RelE, an mRNA interferase from Pseudomonadota, poses the problem of binding a partly greasy, partly charged surface. At this site, its strands and loops expose small hydrophobic side chains and a tyrosine among acidic residues and polar backbone groups, all facing a helical minibinder.

Target sequence: MSYELAFYPSAQREWDKLDNSIKQQFKNVLARRLENPRVPSAALHNMPDCYKIKLRRAGYRLVYHVDDNVIVVSVISVGKRERNAVYDTAQNRLHNDE

Starting binder: MSERERIFERLERYLARGDRRAAQRYFEEVLERFSGDAELLRQLVIAAIRTGALFRYVPRARRALARALAQ

A model of the two together, with the target as the first chain:
Amino acid sequence: MSYELAFYPSAQREWDKLDNSIKQQFKNVLARRLENPRVPSAALHNMPDCYKIKLRRAGYRLVYHVDDNVIVVSVISVGKRERNAVYDTAQNRLHNDE
Amino acid sequence: MSERERIFERLERYLARGDRRAAQRYFEEVLERFSGDAELLRQLVIAAIRTGALFRYVPRARRALARALAQ
């Protein structure tokens, strides 16, 4: 069973700025993750239910959240590798229930 | 056309017009009126995640889905 893919509005804006080649590399990995999104080696230690995709050669990272009730993978942030910027941004965005 | 399709068509019309308040009021109405329809509620959570005007409703929509699934 494949999960639905969704982008947070802010992550959609970051995604829209990516070169098409970077988008395609992420799409290839996301297609696999949507079939089995909980990958232990990709888990983010301090962010429950969140996982990363790294494009090592291109220097990009993407963070997504998994909701098994909704059956959705939600992209929270995506961007160039900088010291923790993508992960810090994802952590700040994840909680929207204030 | 199905009732779910009609719901999403109306929601999209409000959003396309920039009528943020109408979209929000309608979203709230649908969450309450269709609280027993888990498949619709799943779709509403996804719509809220994707949509800036509706993003504030993600926790409420998730709770509505959780209640429907517990039935």

All structures and binding outcomes here came from computational prediction, and none was measured in the laboratory. Each variant was built on and compared with the template, the best design up to that point, initially the starting binder.

## Variant 1: R42K

R42K, in binder helix 3, scored far below the template. Arginine had packed against target V70 and hydrogen-bonded to its backbone. Lysine kept only the packing, while binder I46 lost target E4 and binder L65 lost target N69 and V70. The arginine's longer reach and broad guanidinium group may have steadied the surrounding interface.

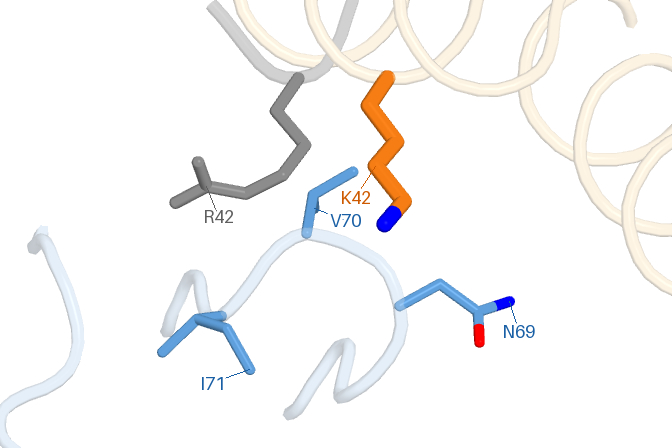
R42K near target N69, V70 and I71, with the old side chain gray, the new one orange and target residues blue. Each close-up shows one of several predicted models, with close polar atoms joined by dashes; the discussion ignores those that don't recur across predictions.

## Variant 2: V45H and I49V

V45H with I49V, both in helix 3, was far inferior by the score. V45 had rested on target V70 and I49 on target Y8, but the variant could not be placed reliably. Either a larger polar ring beside V70 or a shorter reach toward Y8 could have been responsible.

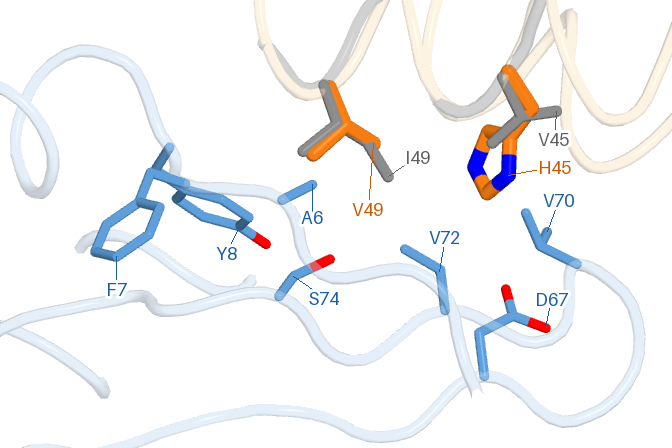
V45H and I49V laid onto the template's pose, near target Y8, V70 and V72.

## Variant 3: R42A

R42A underperformed badly in silico, and its binding position was uncertain. Alanine could offer neither the hydrogen bond nor the long aliphatic stem that arginine had presented to target V70.

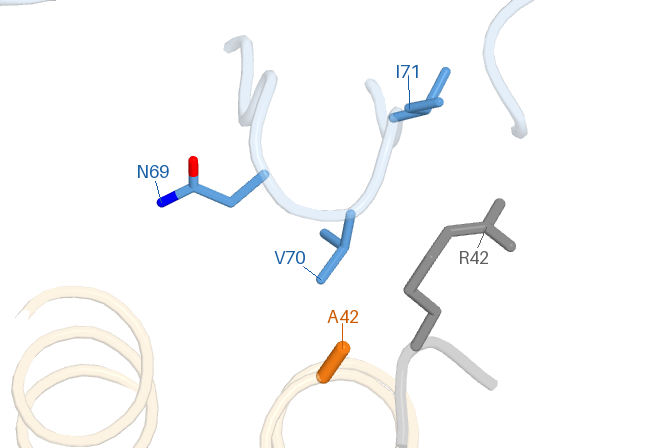
R42A beside target N69, V70 and I71.

## Variant 4: I46V and P59E

Pairing I46V in helix 3 with P59E in helix 4 was predicted to weaken binding greatly. I46 had spanned target E4, V70 and V72, and P59 had met target N96 and D97. No dependable arrangement emerged. Valine may have underfilled the patch, or glutamate may have repelled the acidic target tail.

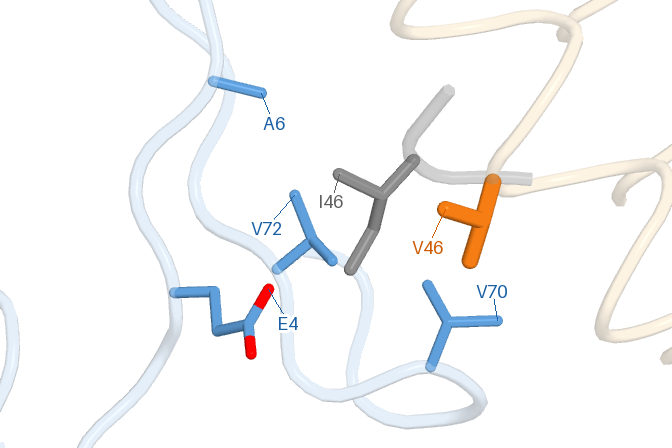
I46V among target E4, A6, V70 and V72.

## Variant 5: I46V and I49V

I46V together with I49V also scored far below the template, with no trustworthy docking. Each isoleucine lost just one carbon, suggesting that the packing across target V70, V72 and Y8 depended closely on side-chain length at one or both positions.

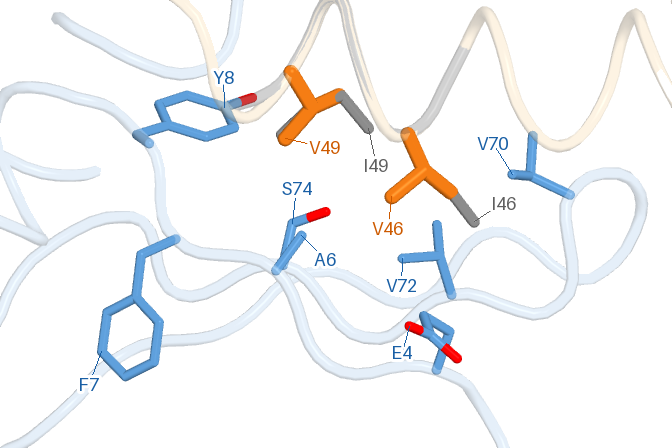
I46V and I49V overlaid on the template's pose, near target Y8, V70 and V72.

## Variant 6: S35P and T51Q

The loop replacements S35P and T51Q were far inferior by the score. Position 35 made no lasting target contact either way, and glutamine lost threonine's faint touch on target P9. Binder I49 and F55 even gained contacts with target A6 and D97, respectively, so the interface offered little explanation.

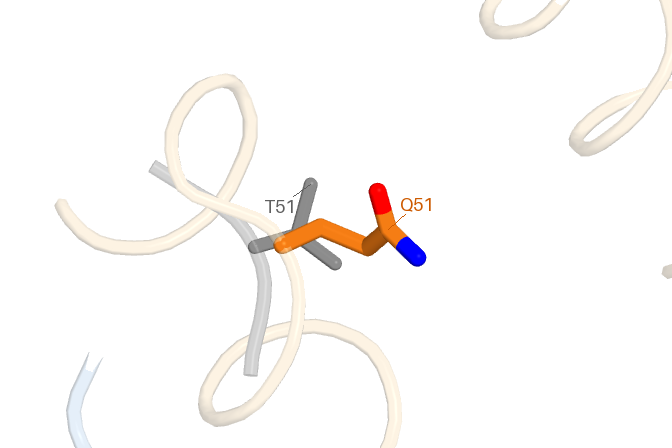
T51Q, with no target residue close enough to draw.

## Variant 7: I46P and L65Y

I46P, combined with L65Y in helix 4, was predicted to weaken binding sharply. Proline still met target E4 and V72 but lost V70, while tyrosine kept leucine's contacts with target N69 and V70. Binder L69 left target N69, and binder I49 gained target A6. Proline may have distorted helix 3, though the bulkier tyrosine could also have contributed.

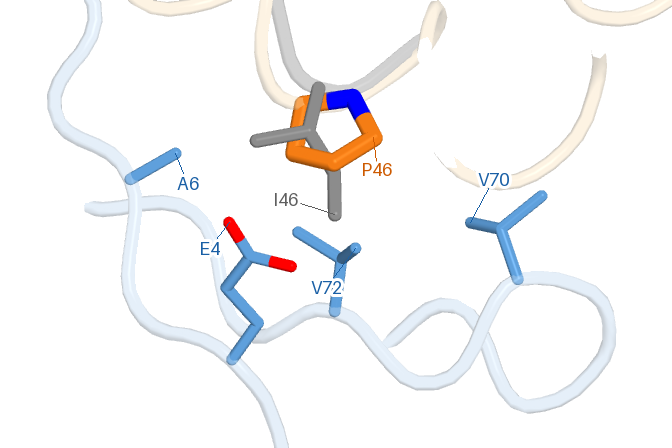
I46P near target E4, V70 and V72.

## Variant 8: I49L and R50K

I49L with neighboring R50K in helix 3 underperformed in silico. Leucine packed on target V72 instead of Y8, probably because it branches differently from isoleucine. Lysine kept arginine's salt bridge to target E4 and packed against E4 and A6, but lost the hydrogen bond to the target's L5 backbone. Either change could have mattered.

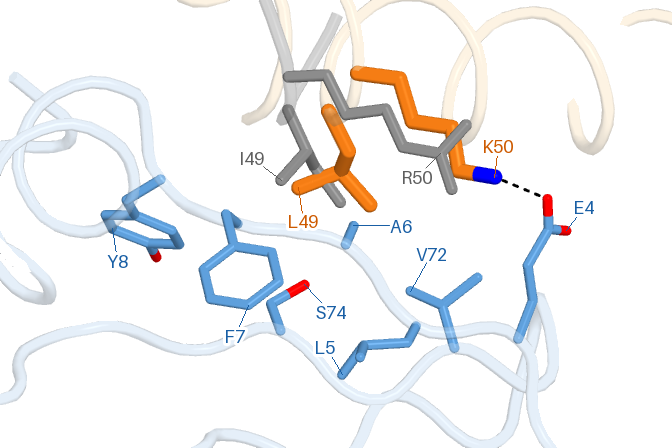
I49L and R50K near target E4, L5, Y8 and V72.

## Variant 9: T51S

T51S scored above the template and was carried forward. Both residues only grazed target P9, so contacts did not explain the gain. Serine, lacking threonine's branch, may have better suited the loop between helices 3 and 4.

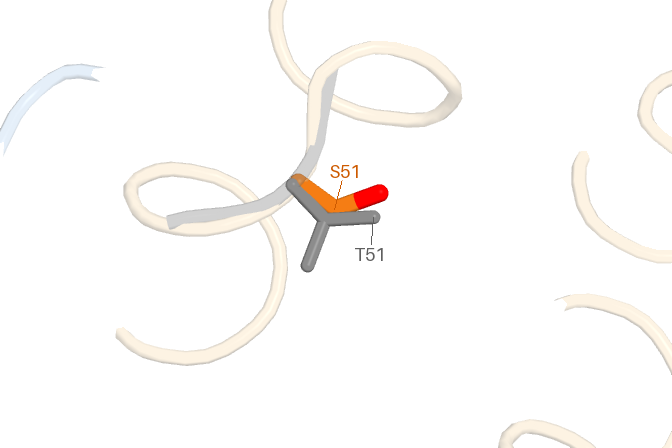
T51S, with no target residue within drawing range.

## Variant 10: F55H and R62K

F55H and R62K, both in helix 4, were together superior by the score and joined S51 in the template. Phenylalanine had touched target Y8, P9 and H95, whereas the smaller, more polar histidine retained only Y8. Lysine preserved the salt bridge to target D67 and added packing on target V70. That pairing of charge and hydrophobic contact may have helped, but neither replacement was isolated.

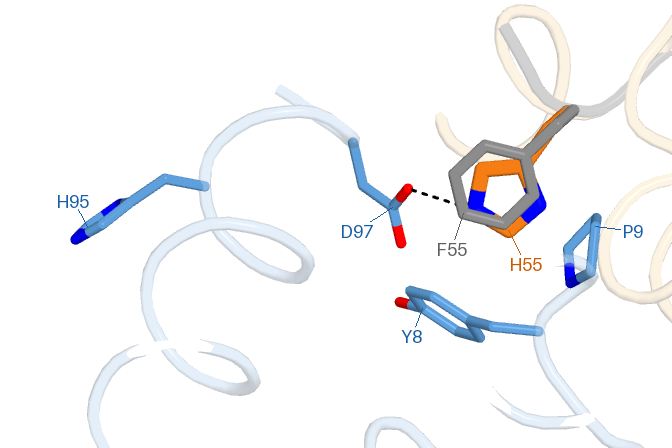
F55H near target Y8, P9 and H95.

## Variant 11: H55W and P59R

H55W with P59R fell far below the template by the score. Tryptophan covered target P9 as well as Y8, and arginine brushed target E98, where proline had by then had no stable partner. However, binder R42 lost its backbone hydrogen bond, which in this template went to target N69, and binder R50 lost target A6. The added bulk may have shifted the binder.

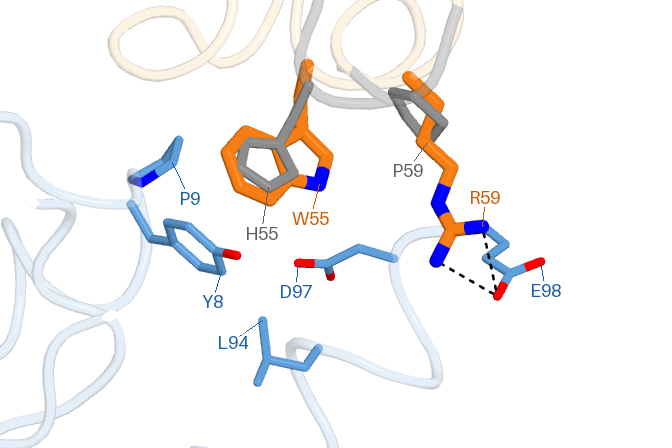
H55W and P59R near target Y8, P9, D97 and E98.

## Variant 12: R50V and P59N

R50V with P59N scored about level with the template and was not kept. Valine stayed on target A6 but gave up the E4 salt bridge and the L5 backbone bond. Asparagine newly packed on target D97 and hydrogen-bonded to its backbone. Binder H55 gained target P9, while binder K62 lost target V70. Gains may have offset losses, or R50's polar contacts may have mattered little.

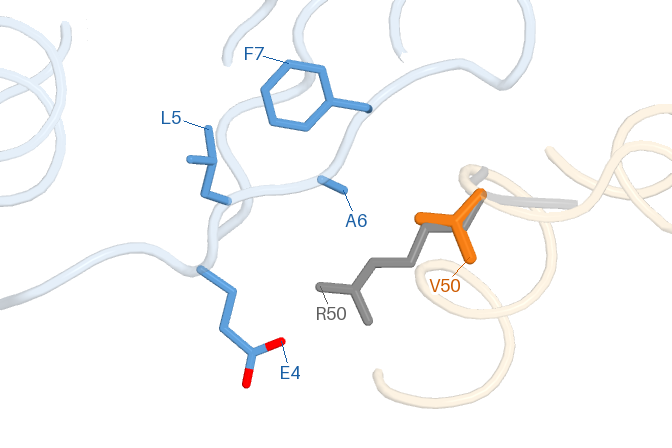
R50V beside target E4, L5 and A6.

## Variant 13: R42M and I49F

For R42M with I49F, the prediction was much weaker binding and no settled placement. Methionine could not reproduce arginine's hydrogen bond to the target's N69 backbone, and phenylalanine may have been too wide for isoleucine's place against target Y8.

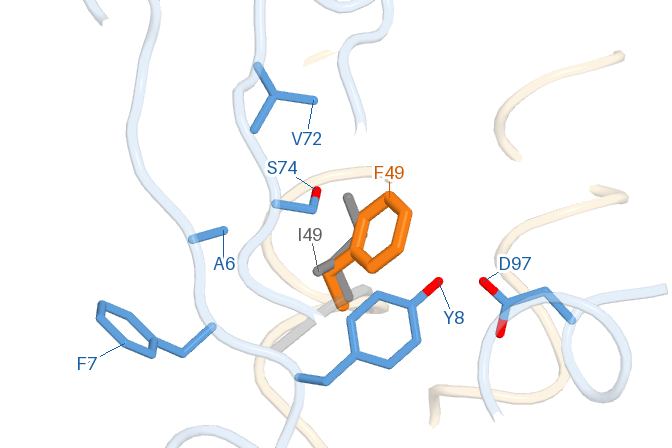
I49F superimposed on the template's pose, near target A6, Y8 and V72.

## Variant 14: G52A and A64V

G52A and A64V, both in helix 4, outperformed the template in silico and were adopted. Alanine packed on target P9, which glycine had scarcely reached, and binder I49 added target A6. Position 64 had no persistent target contact before or after. Alanine may have filled a small gap and stabilized the helix, although an effect of valine within the binder could not be excluded.

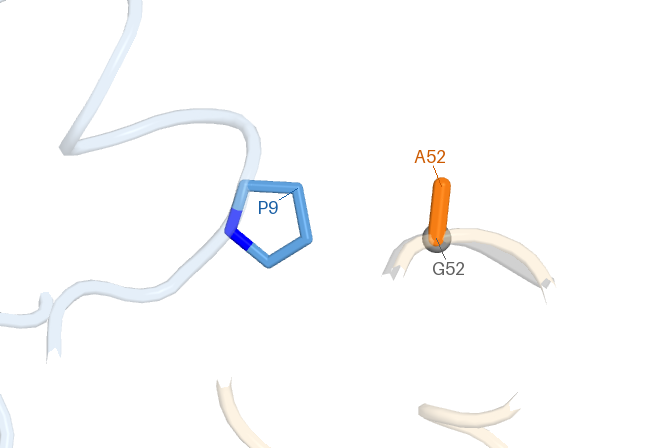
G52A beside target P9.

## Variant 15: R42F and P59N

R42F with P59N was far inferior by the score. Phenylalanine lay against target E4 and V72, abandoning arginine's N69 backbone bond and its packing on V70 and I71. Binder V45 and I46 lost target V70, and binder L65 lost target N69. Asparagine only skimmed target D97 and E98, and binder K62 added packing on target D67. The other results at position 42 pointed to the missing arginine as the likelier cause.

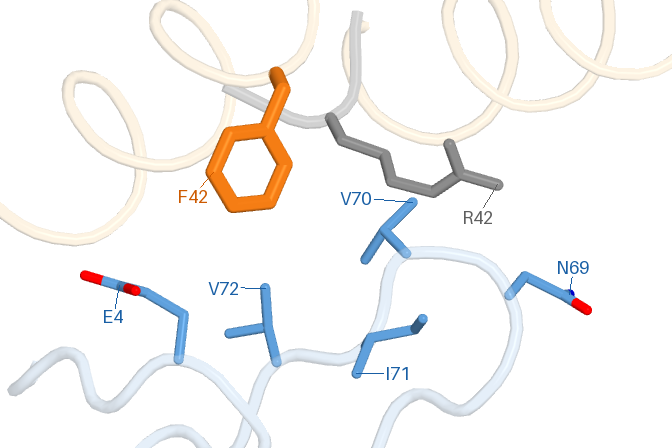
R42F near target E4, N69, V70 and V72.

## Variant 16: A52Q and K62A

The combination of A52Q and K62A was predicted to weaken binding. Glutamine still packed on target P9, but alanine lost lysine's salt bridge to target D67 and its contact with V70. Binder R42 left target I71, while binder I49 gained target V72. Losing the charge pair was a plausible cause, though it was not tested alone.

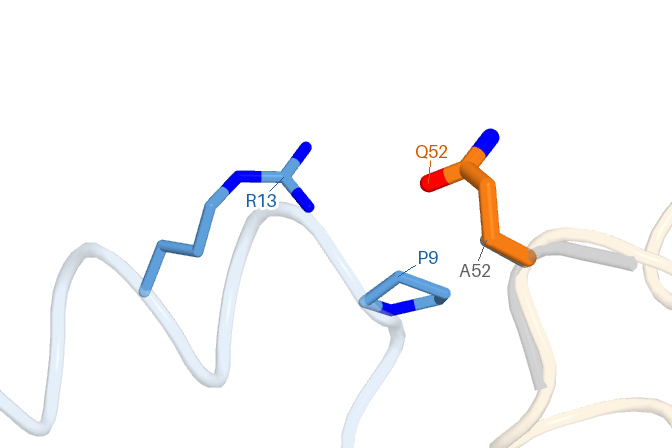
A52Q near target P9 and R13.

## Variant 17: I49Y

I49Y scored far below the template. Tyrosine left isoleucine's place on target A6 and Y8, hydrogen-bonding to D67 and packing on V70, V72 and S74 instead. Binder I46 lost target E4 and V70, and binder R42 lost target I71. The large ring apparently made its new contacts at its neighbors' expense.

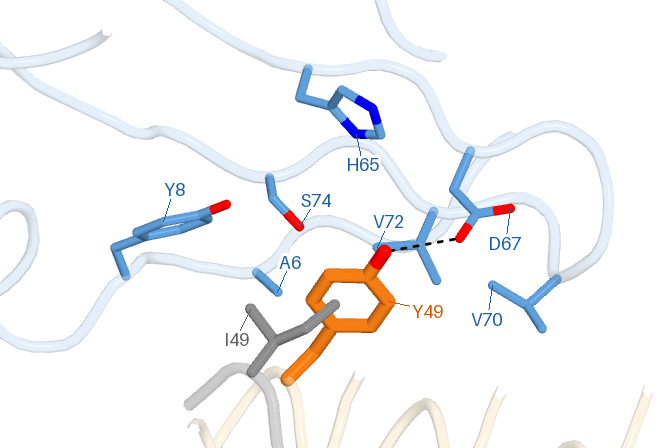
I49Y near target Y8, D67, V70, V72 and S74.

## What the predictions favored

The best design was variant 14, carrying T51S, G52A, F55H, R62K and A64V. It scored far above the starting binder, and its interface was predicted with confidence.

Final binder: MSERERIFERLERYLARGDRRAAQRYFEEVLERFSGDAELLRQLVIAAIRSAALHRYVPRAKRVLARALAQ

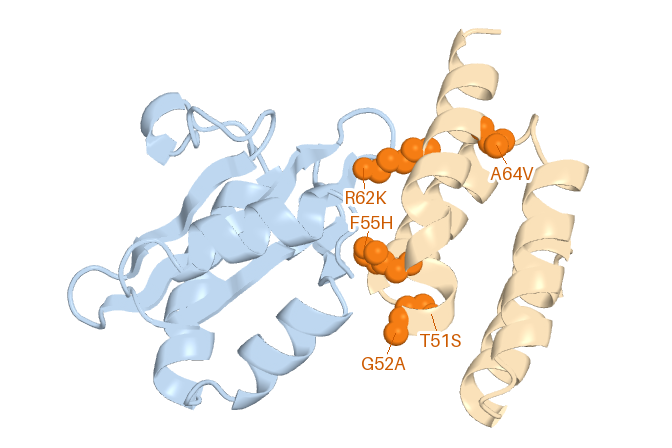
The final complex, with the target pale blue, the binder pale orange and side chains that differ from the start as orange spheres.

The predictions favored a close aliphatic fit along helix 3: binder V45 on target V70, I46 across target E4, V70 and V72, and I49 on target A6 and Y8. Beside them, arginine at binder position 42 supplied both packing and a hydrogen bond to the backbone of the target's N69–V70 loop. Binder R50 bonded to the target's L5 backbone but seemed more replaceable.

Around this core, the favored design had serine at 51, a small alanine at 52 against target P9, histidine at 55 against target Y8, and a positive charge at 62 facing target D67. Binder L65 and L69 covered target N69.

The predictions argued against replacing R42, shortening or reshaping I46 and I49, and putting an aromatic ring at 49. Every variant altering those positions scored lower, though the evidence for I46 came only from paired replacements.